# Minibinder variants against a phage head-tail adapter protein

The target is a phage head-tail adapter protein from Alphaproteobacteria.

Target sequence: MPGKSLIERIRFERPVSASDGQGGRKDGWETVITCRAQYTRLRGSEMVLADRLEGIQATVIRVRSAAQTRAVTTDWRIVDDRTGETFNIRSSIETDDRIYIDFAAESGVAT

Starting binder: GPRRLSKGEFRILLEIAKIVSKYAPEAKVEGFVRAWLKQQGFSPADVRDNARDVMPALRRVLAAERRAQ

Folding the sequences together gives this model.
Amino acid sequence: MPGKSLIERIRFERPVSASDGQGGRKDGWETVITCRAQYTRLRGSEMVLADRLEGIQATVIRVRSAAQTRAVTTDWRIVDDRTGETFNIRSSIETDDRIYIDFAAESGVAT
Amino acid sequence: GPRRLSKGEFRILLEIAKIVSKYAPEAKVEGFVRAWLKQQGFSPADVRDNARDVMPALRRVLAAERRAQ
Repeated sequence: MPGKSLIERIRFERPVSASDGQGGRKDGWETVITCRAQYTRLRGSEMVLADRLEGIQATVIRVRSAAQTRAVTTDWRIVDDRTGETFNIRSSIETDDRIYIDFAAESGVAT
Repeated sequence: GPRRLSKGEFRILLEIAKIVSKYAPEAKVEGFVRAWLKQQGFSPADVRDNARDVMPALRRVLAAERRAQ
């Protein structure tokens, strides 16, 4: 199977929580992995952009399978390093040839 | 000859369908499935045939998820 070009640059960020020094917690994100990716963005109709309630976009994000990317779980997020676009991860599926991992993700949702 | 979905491709379509069904009617899910197949390089005939064959299974899973939610 011919390889696909991974031209996008992304960060995988995991949730972190730290003490604020007052007995409370401060939530945030830690960048763990920066790597190349390919997006496959999906639209069901040509009118999707005109409907703000349907501003959420399903995207498959393909990265190379490696020990680091195999460790990503669905409570992590993906951030486009160039644009800041943020994706919720719904699942990960290693390709049949084991070269890539496909993340089923969505953007346009507050993280 | 005709190109058929692999097992891995079916699994990713299932996850796409779940995402789409959160904010769009189930009737629109097939449109997103067809769009993904087109982007993967399936011919128009293969898009039609694979979508036709996969949608009943996808609808069953989506219905089961609605009952569990």

All structures and effects described here are computed predictions, not measurements.

## Step 1: Y23->A

Binder Y23, in helix 1, rests against target I56. With Y23->A, predicted binding holds about steady. A23 touches target E54 instead, while binder I16 picks up target A104 and binder I19 loses target A105. The ring appears dispensable here, but removing it brings no clear gain, so the starting binder remains the parent sequence, the best design so far.

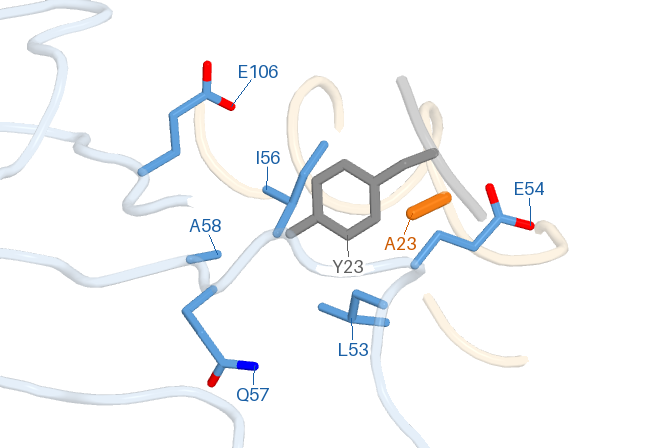
Y23->A, with the old side chain in gray, the new one in orange, and target residues including E54 and I56 in blue. The close-ups each come from a single predicted structure, whose polar contacts are dashed; the text follows the consensus of the predictions, so the two can differ.

## Step 2: E15->Y

Binder E15, in helix 1, lies against target S91. As a variant of the parent sequence, E15->Y is a weaker predicted binder and is not kept. The variant cannot be placed reliably, so the tyrosine's contacts are unknown. A rigid ring may fit this spot less well than a flexible, charged side chain.

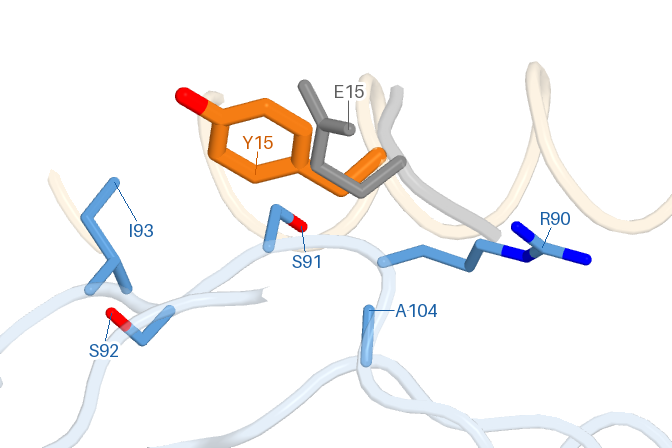
E15->Y, with target R90, S91 and I93.

## Step 3: G8->R + E15->Y + I19->M

All three swaps fall in helix 1. Binder G8 grazes target D96, E15 meets target S91, and I19 nestles among target A58, R90, A104 and A105. Placed in the parent sequence, the combination shifts predicted binding unfavorably and is dropped. No dependable arrangement of the complex emerges. E15->Y already does harm alone, so this result says little about methionine at position 19.

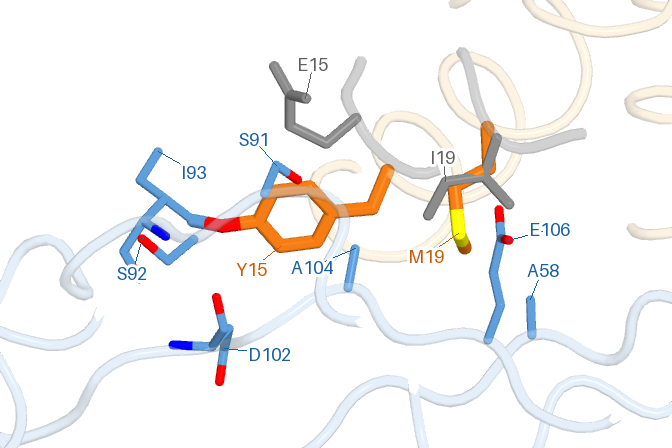
I19->M and E15->Y, with target A58, S91, I93 and A104.

## Step 4: I19->R + Y23->A + F32->I

In helix 1, binder I19 contacts target A58, R90, A104 and A105, and binder Y23 contacts target I56. In helix 2, binder F32 covers target L42, R43 and G44. Together the swaps are predicted to make the design bind far worse, and the parent sequence stands. The new side chains have no trustworthy placement. Forcing a charge into a largely nonpolar patch beside the positive target R90 is a plausible cause, although I19->R is not tested alone.

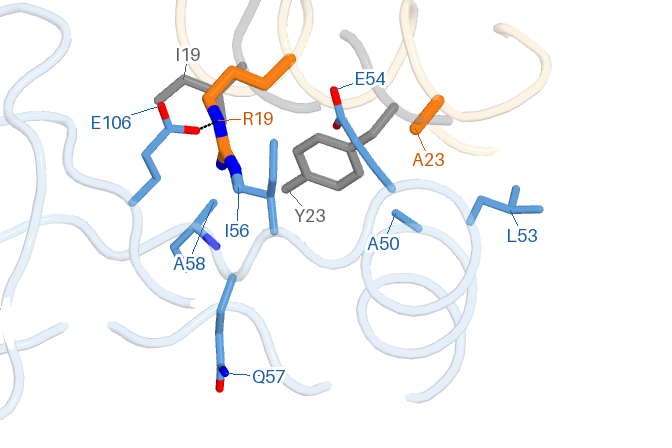
I19->R and Y23->A, with target I56, A58 and E106.

## Step 5: E15->F

This swap replaces binder E15, which sits on target S91, with a nonpolar ring. Upon E15->F, the complex is expected to form less readily, and the swap is set aside. The binder's position is uncertain. Since tyrosine also loses ground here, the likely problem is aromatic bulk or loss of the carboxylate, rather than the tyrosine hydroxyl.

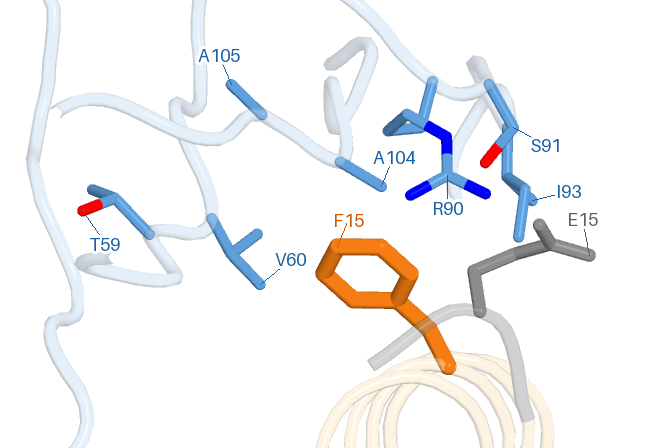
E15->F, with target R90, S91, I93 and A104.

## Step 6: G8->R

Binder G8, early in helix 1, makes only glancing contact with D96 in a target loop. Versus the parent sequence, G8->R is predicted to bind worse and is not retained. The prediction settles on no clear binding mode. Arginine could in principle pair with aspartate, but it may be too long for a position so close to the loop.

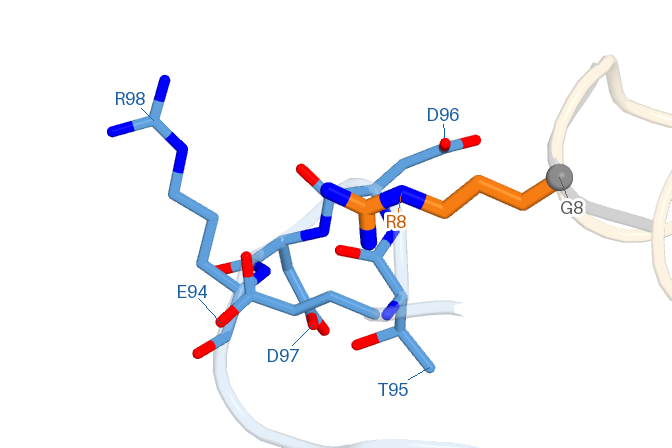
G8->R laid onto the pose of the parent sequence, with target T95, D96 and D97.

## Step 7: I12->R

Binder I12, in helix 1, presses on the target strands at V60, I93, D102 and A104. With I12->R, modelled binding drops, so isoleucine stays. The arginine's contacts cannot be assigned with confidence. Burying a charge against valine, isoleucine and alanine probably costs more than any pairing with target D102 could repay.

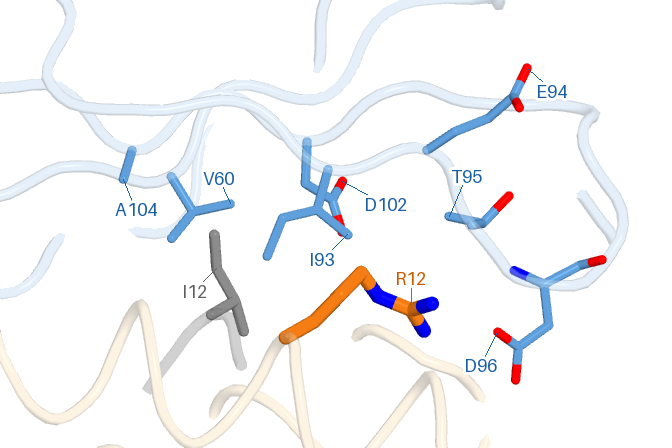
I12->R, with target V60, I93, D102 and A104.

## Step 8: I16->Q

Binder I16, one turn further along helix 1, touches target L42 and V60. The I16->Q variant is a weaker predicted binder than the parent sequence and is discarded. Its docking is unresolved. Both target partners are hydrocarbon side chains, which would likely leave a polar amide short of hydrogen bonds.

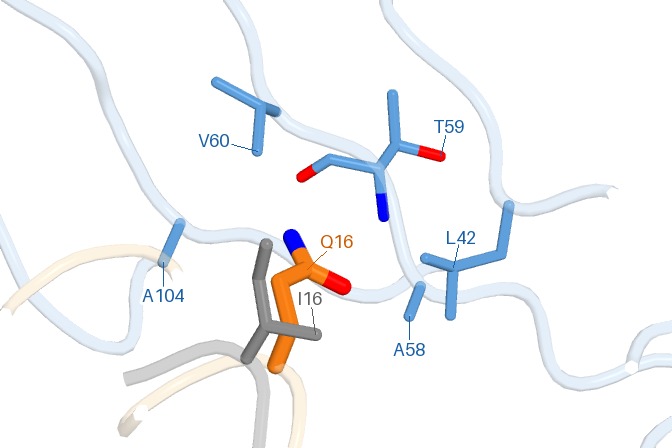
I16->Q, with target L42, A58 and V60.

## Step 9: Q39->F

Binder Q39, in helix 2, leans on target T40 and hydrogen bonds to the backbone of target R41. Introduced into the parent sequence, Q39->F moves computed binding in the unfavorable direction and is left out. No reliable geometry is available for the variant. A phenylalanine side chain cannot make that hydrogen bond, which may account for the loss.

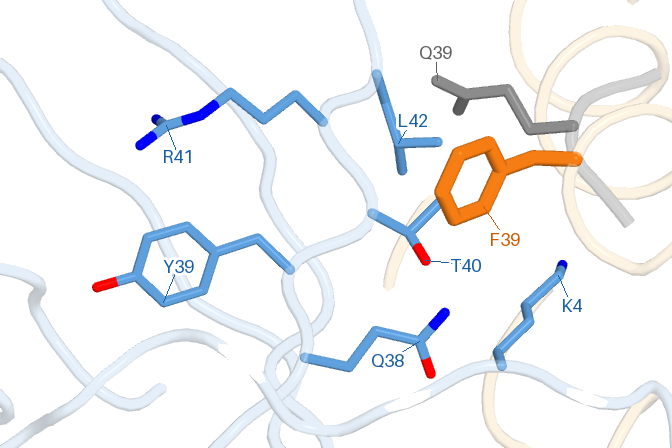
Q39->F, with target T40, R41 and L42.

## Step 10: G8->S + I12->L + F32->I

Binder G8 scarcely reaches target D96, I12 sits on target V60, I93, D102 and A104, and F32 lies along target L42, R43 and G44. These swaps make the design bind far better in the prediction, and the variant becomes the parent sequence.

Binder S8 now hydrogen bonds to target D96. L12 keeps target V60, I93 and D102 but gives up A104, and I32 meets target L42 and M47. A short hydroxyl side chain may anchor the helix to the loop where arginine would crowd it, but the swaps arrive together and none can take the credit alone.

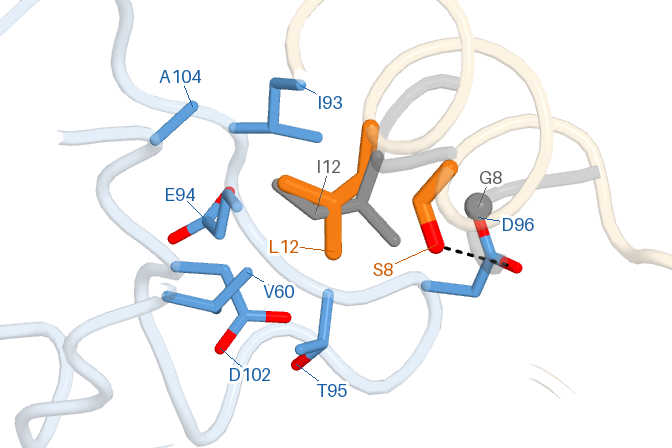
I12->L and G8->S, with target V60, I93, D96 and D102.

## Step 11: S8->T + L12->I + I16->V

Binder S8 hydrogen bonds to target D96, L12 contacts target V60, I93 and D102, and I16 contacts target L42 and V60. After these swaps, the complex is predicted to form less readily, and none carries forward.

Binder T8 preserves the hydrogen bond and packs against target I93 and D96, I12 regains target A104, and V16 loses target V60. The shorter reach of valine may be responsible. Two added beta-branched residues could also make helix 1 less stable, and this step does not separate those possibilities.

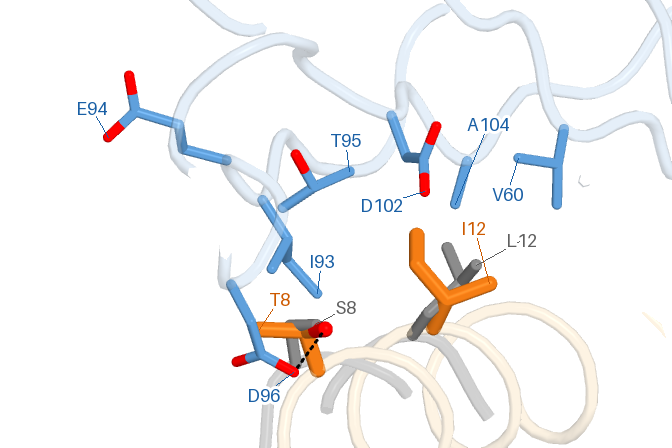
L12->I and S8->T, with target V60, I93, D96 and A104.

## Step 12: I16->M

Binder I16 bridges target L42 and V60. Compared with the parent sequence, I16->M is predicted to bind better, and it is adopted. M16 retains both partners and extends to target A58, T59 and A104, although binder I32 loses target M47. The longer, flexible, nonpolar side chain seems to fill the space over the strands more completely.

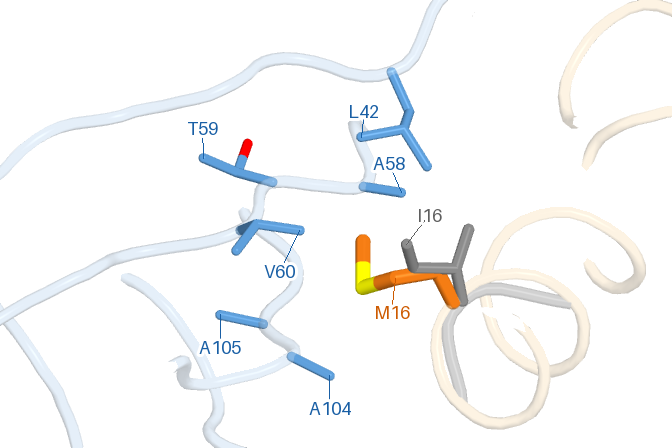
I16->M, with target L42, A58, T59, V60 and A104.

## Step 13: M16->G

Binder M16 spreads over target L42, A58, T59, V60 and A104. With M16->G, computed binding falls, so methionine remains. G16 only brushes target L42 and A104. Binder S8 also loses its contact with target T95 and its backbone hydrogen bond to target D96, while binder I32 gains target R43. Glycine probably leaves a cavity and may loosen the helix.

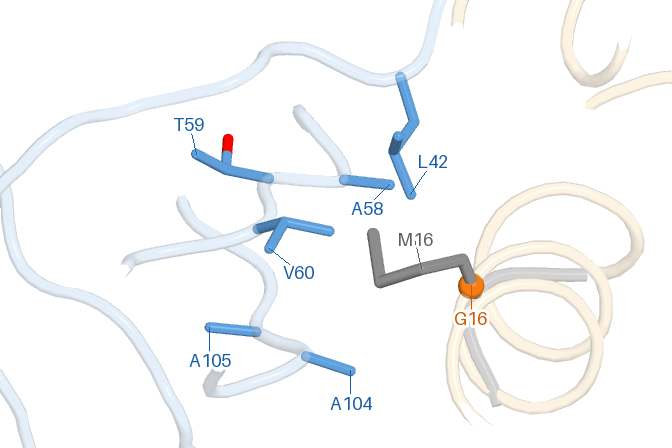
M16->G, with target L42, A58, V60 and A104.

## Step 14: L12->F

Binder L12 fits against target V60, I93 and D102. Relative to the parent sequence, L12->F gives a far weaker predicted binder and is rejected.

F12 touches target S91, S92, I93, D102, F103 and A104 but leaves V60, and the binder shifts on the target. Binder R3 forms a salt bridge with target D96, binder E9 meets target I93, and binder Q40 hydrogen bonds to target D102. Meanwhile, binder S6 and the backbone of S8 lose their hydrogen bonds to target D96, and S8 comes off target T95. The ring appears too large for the site, and the new contacts seem not to compensate for the disturbed hold on the loop.

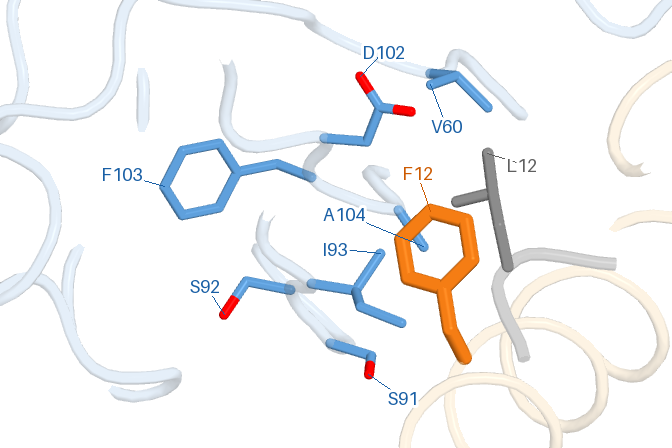
L12->F, with target V60, S91, I93, D102 and F103.

## Step 15: K22->R

Binder K22, late in helix 1, forms a salt bridge with target E106 and sits near the like charge of target R90. In the parent sequence, K22->R shifts predicted binding favorably and is carried forward. R22 remains close to target R90 and no longer makes the salt bridge, so the local contacts do not explain the gain. Binder W36 adds contacts with target T40 and V60, which may reflect a better seating of helix 2.

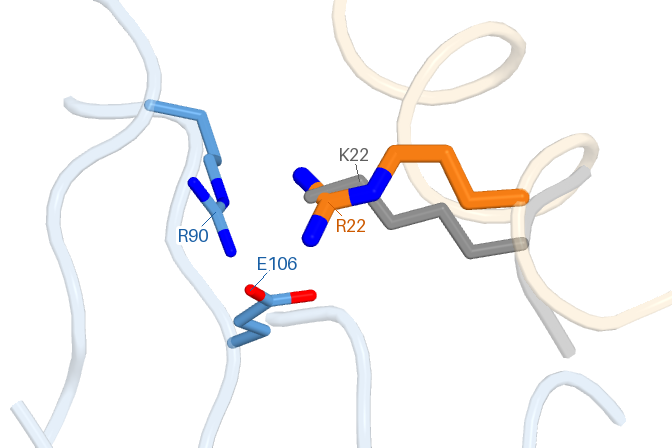
K22->R, with target R90 and E106.

## Step 16: I32->F

Binder I32, in helix 2, rests on target L42, and this swap restores the starting residue. I32->F is predicted to make the design bind better, and it is kept. F32 also rests on target L42, while binder A35 and Q39 now reach that leucine and binder W36 gains target R41. The ring may help helix 2 settle against this loop. This suggests that F32->I is not the source of the gain in step 10, although the surrounding sequence differs.

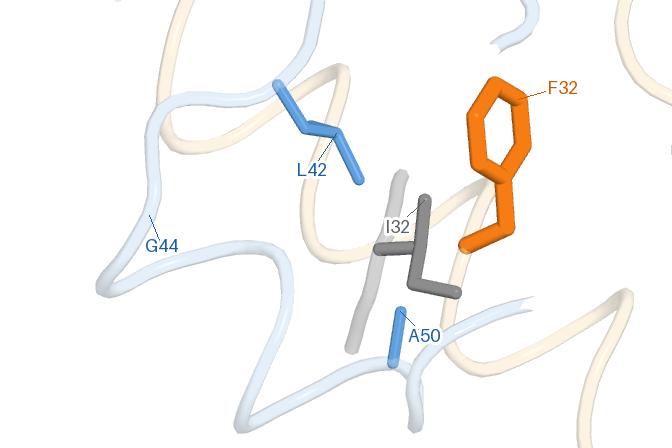
I32->F, with target L42, G44 and A50.

## The resulting design

The variant from step 16 is the best overall, with far better predicted binding than the starting binder. Its net changes are G8->S + I12->L + I16->M + K22->R.

Final binder: GPRRLSKSEFRLLLEMAKIVSRYAPEAKVEGFVRAWLKQQGFSPADVRDNARDVMPALRRVLAAERRAQ

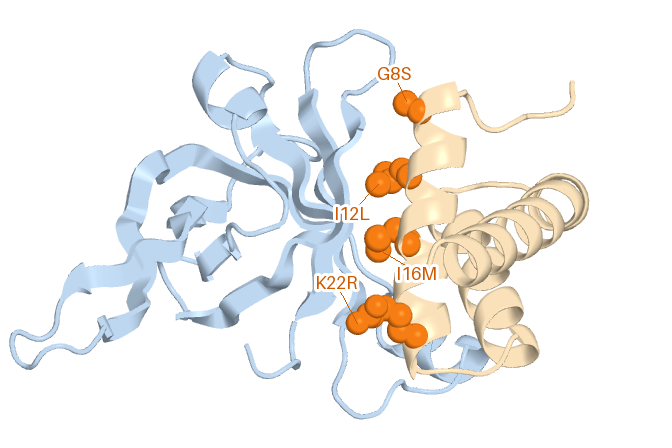
The whole final complex, with the target in pale blue, the binder in pale orange, and side chains that differ from the start as orange spheres.

## What this target wants from a binder

The predictions favor a nonpolar stripe along binder helix 1, at positions 12, 16 and 19, lying across target A58, V60, I93 and A104. Position 12 suits a medium aliphatic side chain, leucine in the best design, while arginine and especially phenylalanine are disfavored. Position 16 prefers the reach of methionine to isoleucine and fares poorly with glutamine or glycine. Position 19 keeps isoleucine, with alternatives tested only in combinations.

Polar contacts flank this core. The best design has serines at binder positions 6 and 8 hydrogen bonding to target D96, and glutamine at binder position 39 bonding to the backbone of target R41 and R43. On helix 2, binder F32, A35 and W36 gather around target L42, with phenylalanine preferred to isoleucine at 32. Arginine is preferred to lysine at binder position 22 for unclear reasons, and position 23 tolerates alanine in the starting binder.

The predictions also argue against arginine at binder position 8, aromatic rings at 15 and phenylalanine at 39. Overall, they favor filling the nonpolar surface without disturbing the hydrogen bonds at its edges.